Client: The target is a bacterial toxin: MDIPVGNFSFSPSEHFVKELERVKKRDPEGYKRVLKTIERLLASPGEADGKLTGPHRGLLKKYVGRSEYRIVYNWCRTCRKANEKLKDRCLSCDAIPDDSVVFLDIFHKSDAAKLGY

The starting binder is a nanobody: DVQLVESGGGLVQAGGSLRVSCAASGRTLSIVVQGWFRQAPGKEREFVAAIVKYSDKTYYADSVKGRFTISRDSAKNTVYLQMNSLKPEDTAVYYCAASSIYNPRRVREPSLYQYWGQGTQVTVSS

The two are predicted to dock like this:
Amino acid sequence: MDIPVGNFSFSPSEHFVKELERVKKRDPEGYKRVLKTIERLLASPGEADGKLTGPHRGLLKKYVGRSEYRIVYNWCRTCRKANEKLKDRCLSCDAIPDDSVVFLDIFHKSDAAKLGY
Amino acid sequence: DVQLVESGGGLVQAGGSLRVSCAASGRTLSIVVQGWFRQAPGKEREFVAAIVKYSDKTYYADSVKGRFTISRDSAKNTVYLQMNSLKPEDTAVYYCAASSIYNPRRVREPSLYQYWGQGTQVTVSS
């Protein structure tokens, strides 16, 4: 049985959910752009703007709008093919299907250095 | 470890209205989609409606479109199903469901949903 072409599963961490709620409250217009970016990633998770390095190596990043926000995520299909060891950051990995996109963090670009990105 | 509790079921005459509620407790931050399913005696559980937490996008079975409305109250962690123009064929046990995984192609599938309530009976008399 093949995984359907198109939309992949949205699997956010609790941290991502908390940060997404903060964006909604503080920047409702930016939140709309974040939601559009999430939908784009669920259709085409391979369209990352890059991979992270250092302590976050193996994770993917995507810019939102004019790069005011960054989304940190993982695509389970490619992570499992590459045998990435991200289970300490992707809790419940064994229970998550291969067609999942795991959303781990979202932050304003001005916060990247203090968050260790 | 999410618990879902339905309430508001009962007996109503055809053409009437009823609202059922689903209160969520426990680890509710992880929930990204909630839905309603129903099961009549001798039939398989069928999809009724769903709502996506962040976008408030809604989905309905064709049989209830225009008559039922799903909504949510984020402050109370509660999802509602307003059922109008009820018909005898709407008679069923209504189950609340929730998932930490959302997929627009699978939202009608019971297998997407990780958490289930015990159900509330809705009976529509002629």
């Amino acid at each position: 049985m093949d995984i359907p072409v198109g939309n992949f599963s949205f699997s956010p961490s609790e941290h991502f959910v908390k940060e997404l709620e903060r964006v909604k409250k503080r920047d409702p217009e930016g939140y709309k752009r974040v939601l559009k970016t999430i939908e784009r990633l669920l259709a085409s998770p391979g369209e990352a703007d890059g991979k992270l390095t250092g302590p976050h190596r193996g994770l993917l990043k995507k810019y939102v709008g004019r790069s005011e926000y960054r989304i940190v995520y993982n695509w389970c299909r490619t992570c499992r093919k590459a045998n990435e060891k991200l289970k300490d950051r992707c809790l419940s990995c064994d229970a998550i299907p291969d067609d999942s996109v795991v959303f781990l963090d979202i932050f304003h670009k001005s916060d990247a250095a203090k968050l260790g990105y | 470890d999410v618990q879902l509790v339905e309430s508001g079921g009962g007996l109503v005459q055809a053409g009437g209205s009823l609202r059922v509620s689903c209160a969520a407790s426990g680890r509710t931050l992880s929930i990204v989609v909630q839905g309603w399913f129903r099961q009549a005696p001798g039939k398989e559980r069928e999809f009724v409606a769903a709502i996506v937490k962040y976008s408030d996008k809604t989905y309905y079975a064709d049989s209830v479109k225009g008559r039922f409305t799903i909504s949510r109250d984020s402050a109370k962690n509660t999802v509602y199903l307003q059922m109008n123009s009820l018909k005898p064929e709407d008679t069923a046990v209504y189950y609340c469901a929730a998932s930490s995984i959302y997929n627009p192609r699978r939202v009608r599938e019971p297998s997407l949903y990780q958490y289930w309530g015990q159900g509330t009976q809705v009976t529509v008399s002629s």

How does it sit?

Consultant: Every structure and binding verdict here is computed rather than measured. Numbering runs sequentially along each chain.

The binder's CDR3 follows a target strand: Tyr102 pairs backbones with Phe10 and packs against it, while Asn103 hydrogen-bonds to Ser9. Nearby, Ile101 and Pro104 rest on the target's Pro97 and Asn7. In CDR2, Tyr54 covers the target's Phe10, Val17 and Leu20, with a backbone hydrogen bond to Tyr31. In CDR1, Arg27 forms a salt bridge with the target's Glu14, Leu29 meets Lys18, and Val32 lies against Phe10 and Pro12. This design is our reference until a variant beats it.

Client: Might Ser30 to Gly with Tyr54 to Glu bind more poorly?

Consultant: Yes, poorer binding is expected. Ser30 only grazes the target's Glu14, but Tyr54 covers a hydrophobic patch that probably disfavors a charge. The variant has no reliable pose, so its contacts are unknown.

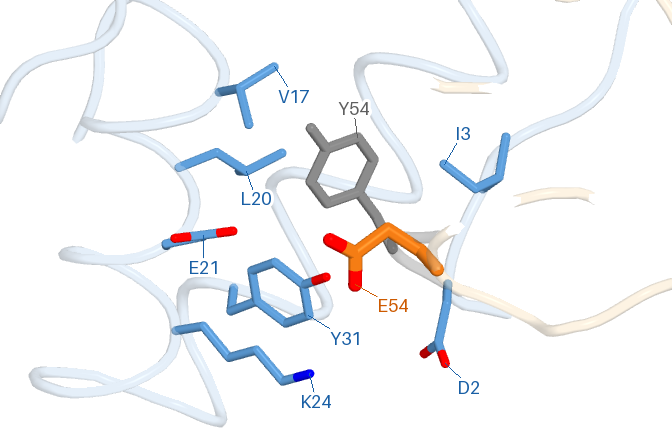
Tyr54 to Glu near Val17, Leu20 and Tyr31, with the old side chain gray, the new one orange and target residues blue. Here and below, any dashes link polar atoms that lie close in one sampled model; the text counts only contacts that most of the models share.

Client: Does Ser55 to Thr with Ile101 to Leu do anything to binding?

Consultant: Yes, it is predicted to weaken it. Ser55 brushes the target's Leu35, and Ile101 packs against Pro97. Both mutations are conservative, and without a trustworthy pose the loss is unexplained.

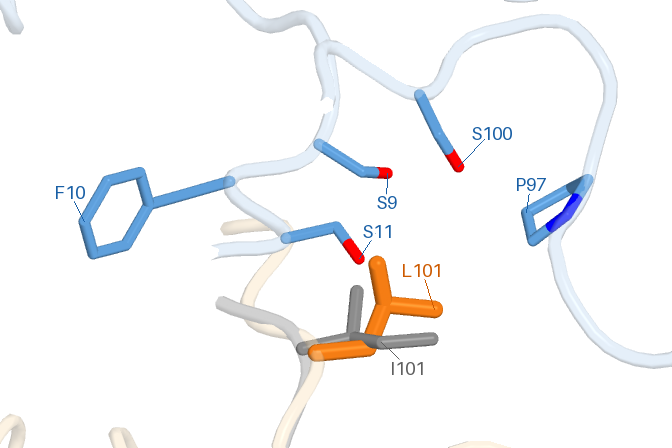
Ile101 to Leu beside the target's Phe10 and Pro97.

Client: Tell me whether Leu29 to Val with Asn103 to His gains or loses affinity.

Consultant: It loses predicted affinity. Valine has less reach toward the target's Lys18, and histidine's ring may not reproduce asparagine's hydrogen bond to Ser9. Either could matter; the placement is uncertain.

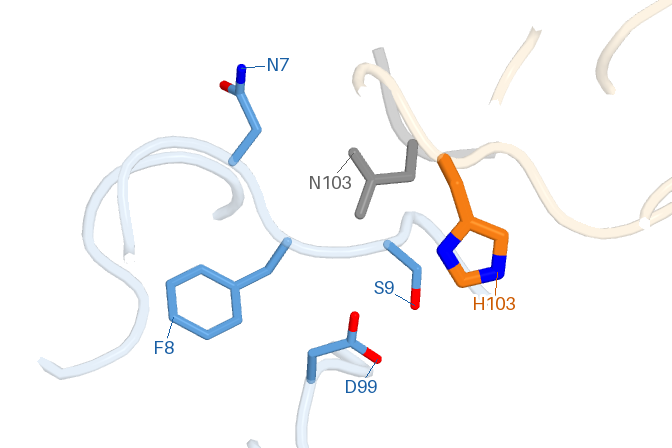
Asn103 to His near the target's Asn7 and Ser9.

Client: How does Lys53 to Glu with Tyr102 to Val fare?

Consultant: Far worse in the prediction, with no dependable pose. Glutamate would put a negative charge near the target's Glu21, while valine removes the ring lying against Phe10. Both are plausible costs.

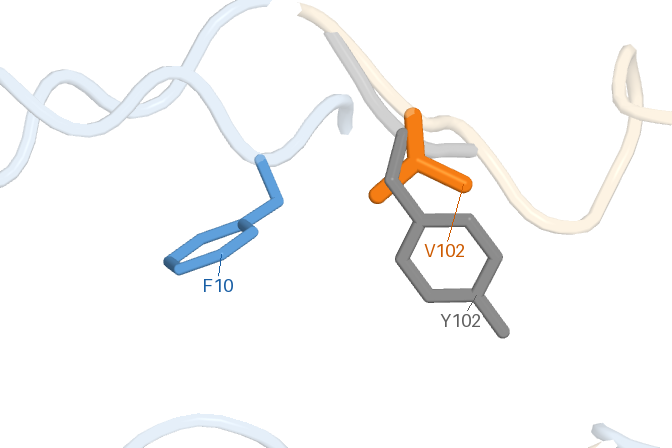
Tyr102 to Val beside the target's Phe10.

Client: Might Tyr54 to Lys with Ile101 to Val bind more poorly?

Consultant: Yes, much poorer binding is expected. No clear pose emerges, but both charges have now fared badly at 54, suggesting the target's Leu20 patch prefers a nonpolar partner. Shortening Ile101 could also loosen its contact with the target's Pro97.

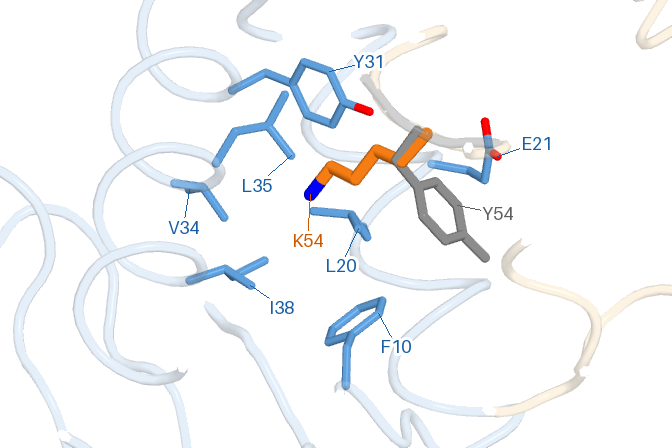
Tyr54 to Lys, laid onto the reference pose, near the target's Phe10, Leu20 and Tyr31.

Client: Does Asn103 to Thr with Arg106 to Tyr affect binding?

Consultant: Yes, modelled binding weakens sharply. Arg106 has no steady target contact, so suspicion falls on Asn103, whose amide reaches farther than threonine's hydroxyl. That is inference, since the variant cannot be placed reliably.

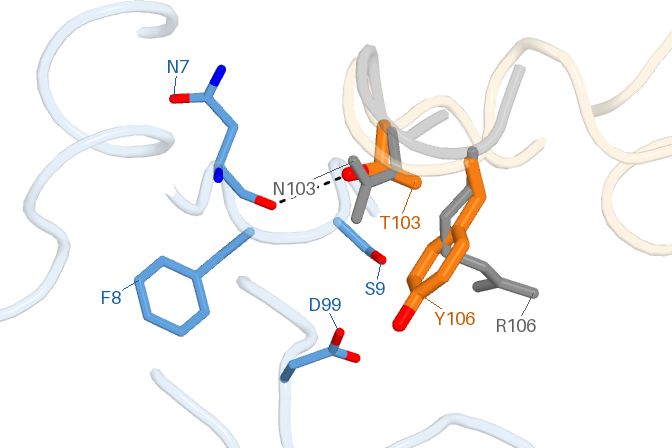
Asn103 to Thr and Arg106 to Tyr, with the target's Asn7, Ser9 and Asp99.

Client: Does Arg105 to Tyr with Arg106 to Asn gain or lose affinity?

Consultant: It is predicted to lose affinity. Arg105 only skims the target's Pro4, Val5 and Asn7, and Arg106 holds nothing steadily. The new pose is uncertain, and those slight contacts don't explain the result.

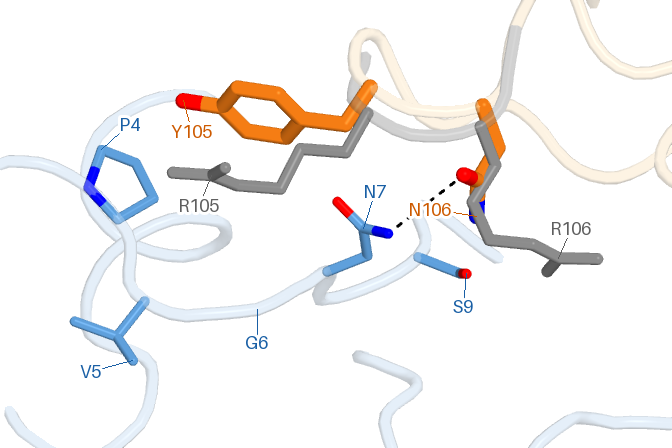
Arg105 to Tyr and Arg106 to Asn, with the target's Pro4, Val5 and Asn7.

Client: How does Ser30 to Tyr with Asn103 to Leu compare?

Consultant: Its computed binding is far worse, and its position unresolved. Leucine resembles asparagine in size, but its side chain cannot hydrogen-bond to the target's Ser9. Tyrosine also adds bulk near the target's Glu14, so the blame may be shared.

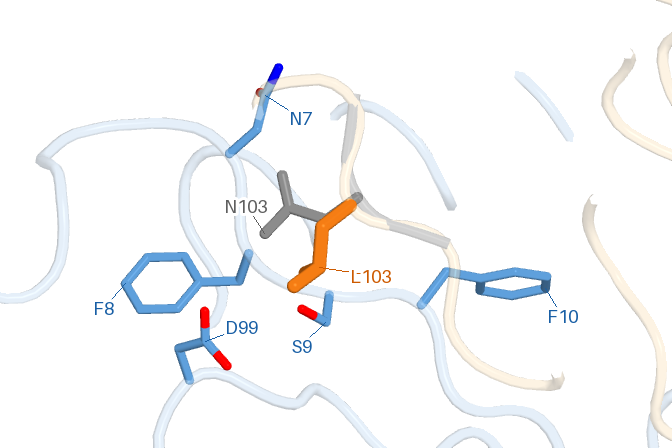
Asn103 to Leu, laid onto the reference pose, near the target's Asn7 and Ser9.

Client: Might Ser100 to Tyr with Arg105 to Trp bind more poorly?

Consultant: Yes, it should bind more poorly, according to the prediction. Ser100 lightly touches the target's Phe10, Ser11 and Pro12, where a ring may not fit. Without a firm pose, tryptophan's effect near the target's Pro4 is unclear.

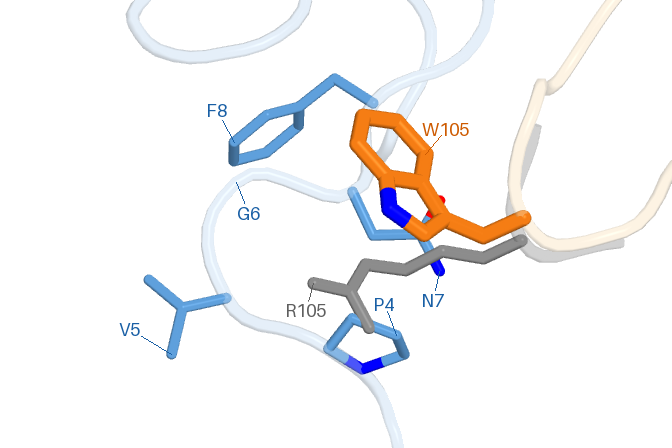
Arg105 to Trp near the target's Pro4, Val5 and Asn7.

Client: Does Tyr102 to Asp with Arg105 to Trp change binding?

Consultant: Yes, predicted binding falls steeply, with no convincing pose. Aspartate replaces the ring against the target's Phe10 with a small, charged group. Both tryptophan variants lose, though, so Trp105 may contribute.

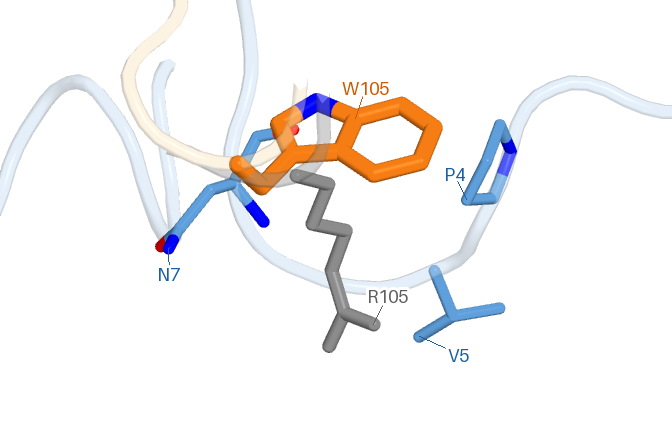
Arg105 to Trp, laid onto the reference pose, beside the target's Pro4, Val5 and Asn7.

Client: Does Ser30 to Arg with Tyr102 to Asn gain or lose affinity?

Consultant: It loses affinity in the model. Arginine could in principle pair with the target's Glu14, but no credible pose shows that. Valine, aspartate and asparagine at 102 all accompany losses, suggesting that the ring against the target's Phe10 matters beyond the backbone pairing.

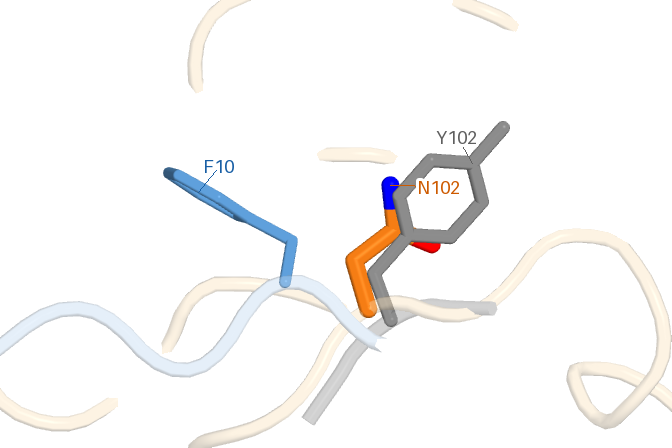
Tyr102 to Asn beside the target's Phe10.

Client: How does Ser100 to Gly with Pro104 to Arg fare?

Consultant: It is predicted to fare better, and becomes the reference with both mutations. Gly100 still grazes the target's Phe10, Ser11 and Pro12, and Arg104 packs on Asn7 as proline does. The contacts therefore don't explain the gain. Both mutations free the backbone, perhaps letting CDR3 settle more comfortably.

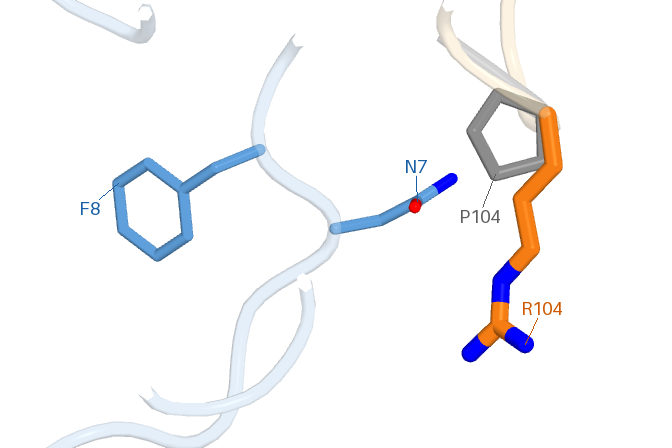
Pro104 to Arg beside the target's Asn7 and Phe8.

Client: Might Gln34 to Asn with Lys53 to Arg bind more poorly?

Consultant: No; similar binding is expected, so the reference stays. Arg53 forms a salt bridge with the target's Glu21, which lysine only brushes, and neither residue at 34 makes steady contact. An exposed salt bridge may add little because it competes with water.

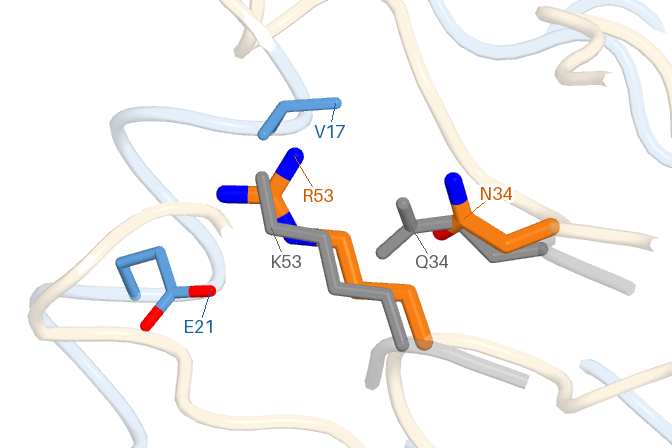
Lys53 to Arg and Gln34 to Asn, with the target's Val17 and Glu21.

Client: Does Leu29 to Glu with Gly100 to Val do anything to binding?

Consultant: Yes, it weakens predicted binding. Residue 29 moves from the target's Lys18 to Glu14, a like charge. Val100 leaves the target's strand for Ser92 and Ile96, and Ile101 gains contacts with Ser9 and Ile96. Meanwhile, Tyr54 loses the target's Leu20 and its hydrogen bond to Tyr31. The binder seems to shift, possibly because position 100 has little room.

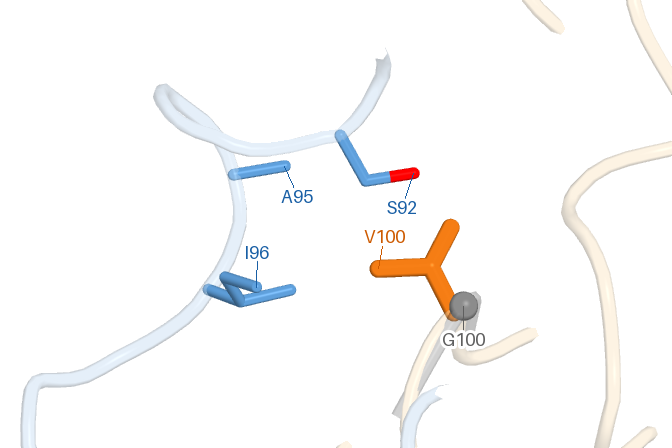
Gly100 to Val, with the old binder laid onto the new pose, near the target's Ser92, Ala95 and Ile96.

Client: Does Tyr54 to Ile with Pro110 to Glu gain or lose affinity?

Consultant: It gains predicted affinity, and both mutations are kept. In the current reference, Tyr54 packs on the target's Leu20; Ile54 reaches Phe10 and Leu35 too, preserving the backbone hydrogen bond to Tyr31. A branched, nonpolar side chain plausibly suits this patch. Elsewhere, Leu29 and Ser30 now pack against the target's Glu14, and Lys53 forms a salt bridge with Glu21. Position 110 makes no steady contact either way, though an indirect contribution remains possible.

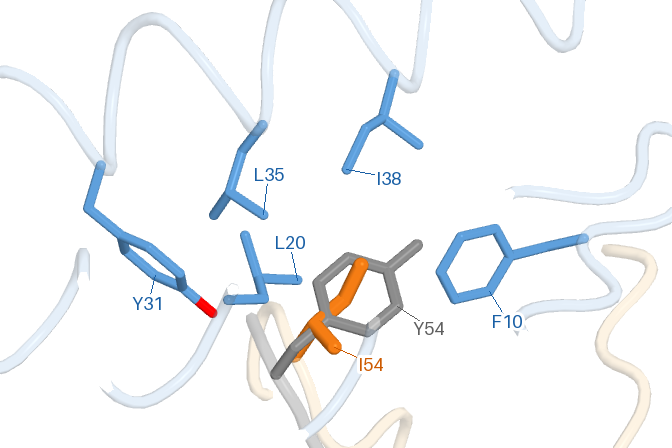
Tyr54 to Ile among the target's Phe10, Leu20, Tyr31 and Leu35.

Client: Which design is best overall?

Consultant: That one, carrying Ile54, Gly100, Arg104 and Glu110. It is predicted to bind far better than the start, with moderate confidence in the interface.

Its sequence is: DVQLVESGGGLVQAGGSLRVSCAASGRTLSIVVQGWFRQAPGKEREFVAAIVKISDKTYYADSVKGRFTISRDSAKNTVYLQMNSLKPEDTAVYYCAASGIYNRRRVREESLYQYWGQGTQVTVSS

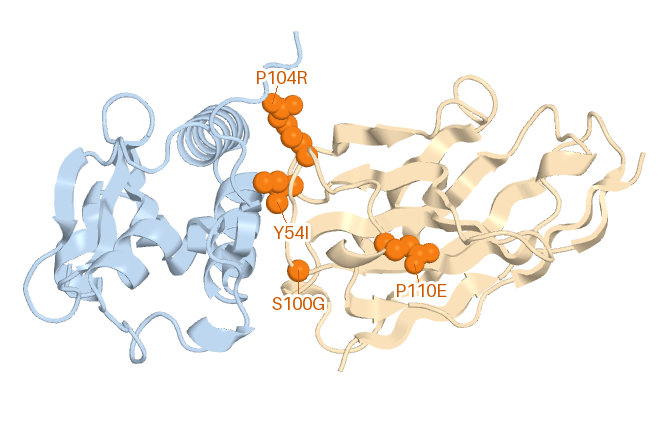
The final complex, with the target pale blue, the binder pale orange and side chains that differ from the start as orange spheres.

Client: What does this target want from a binder?

Consultant: The predictions favor nonpolar packing around the target's Phe10, shared by the binder's Val32, Ile54 and aromatic Tyr102. Along the target's strand, they favor Tyr102's backbone pairing and Asn103's amide, which in the best design bonds to both Asn7 and Ser9. They also favor a very small residue at 100, Ile101 against the target's Pro97, and positive charges at 27 and 53 facing its Glu14 and Glu21.

They disfavor charge at binder position 54, bulk at 100, losing the ring at 102, replacing Asn103, and aromatics at 105. Because every mutation comes paired with another, these preferences remain inferences.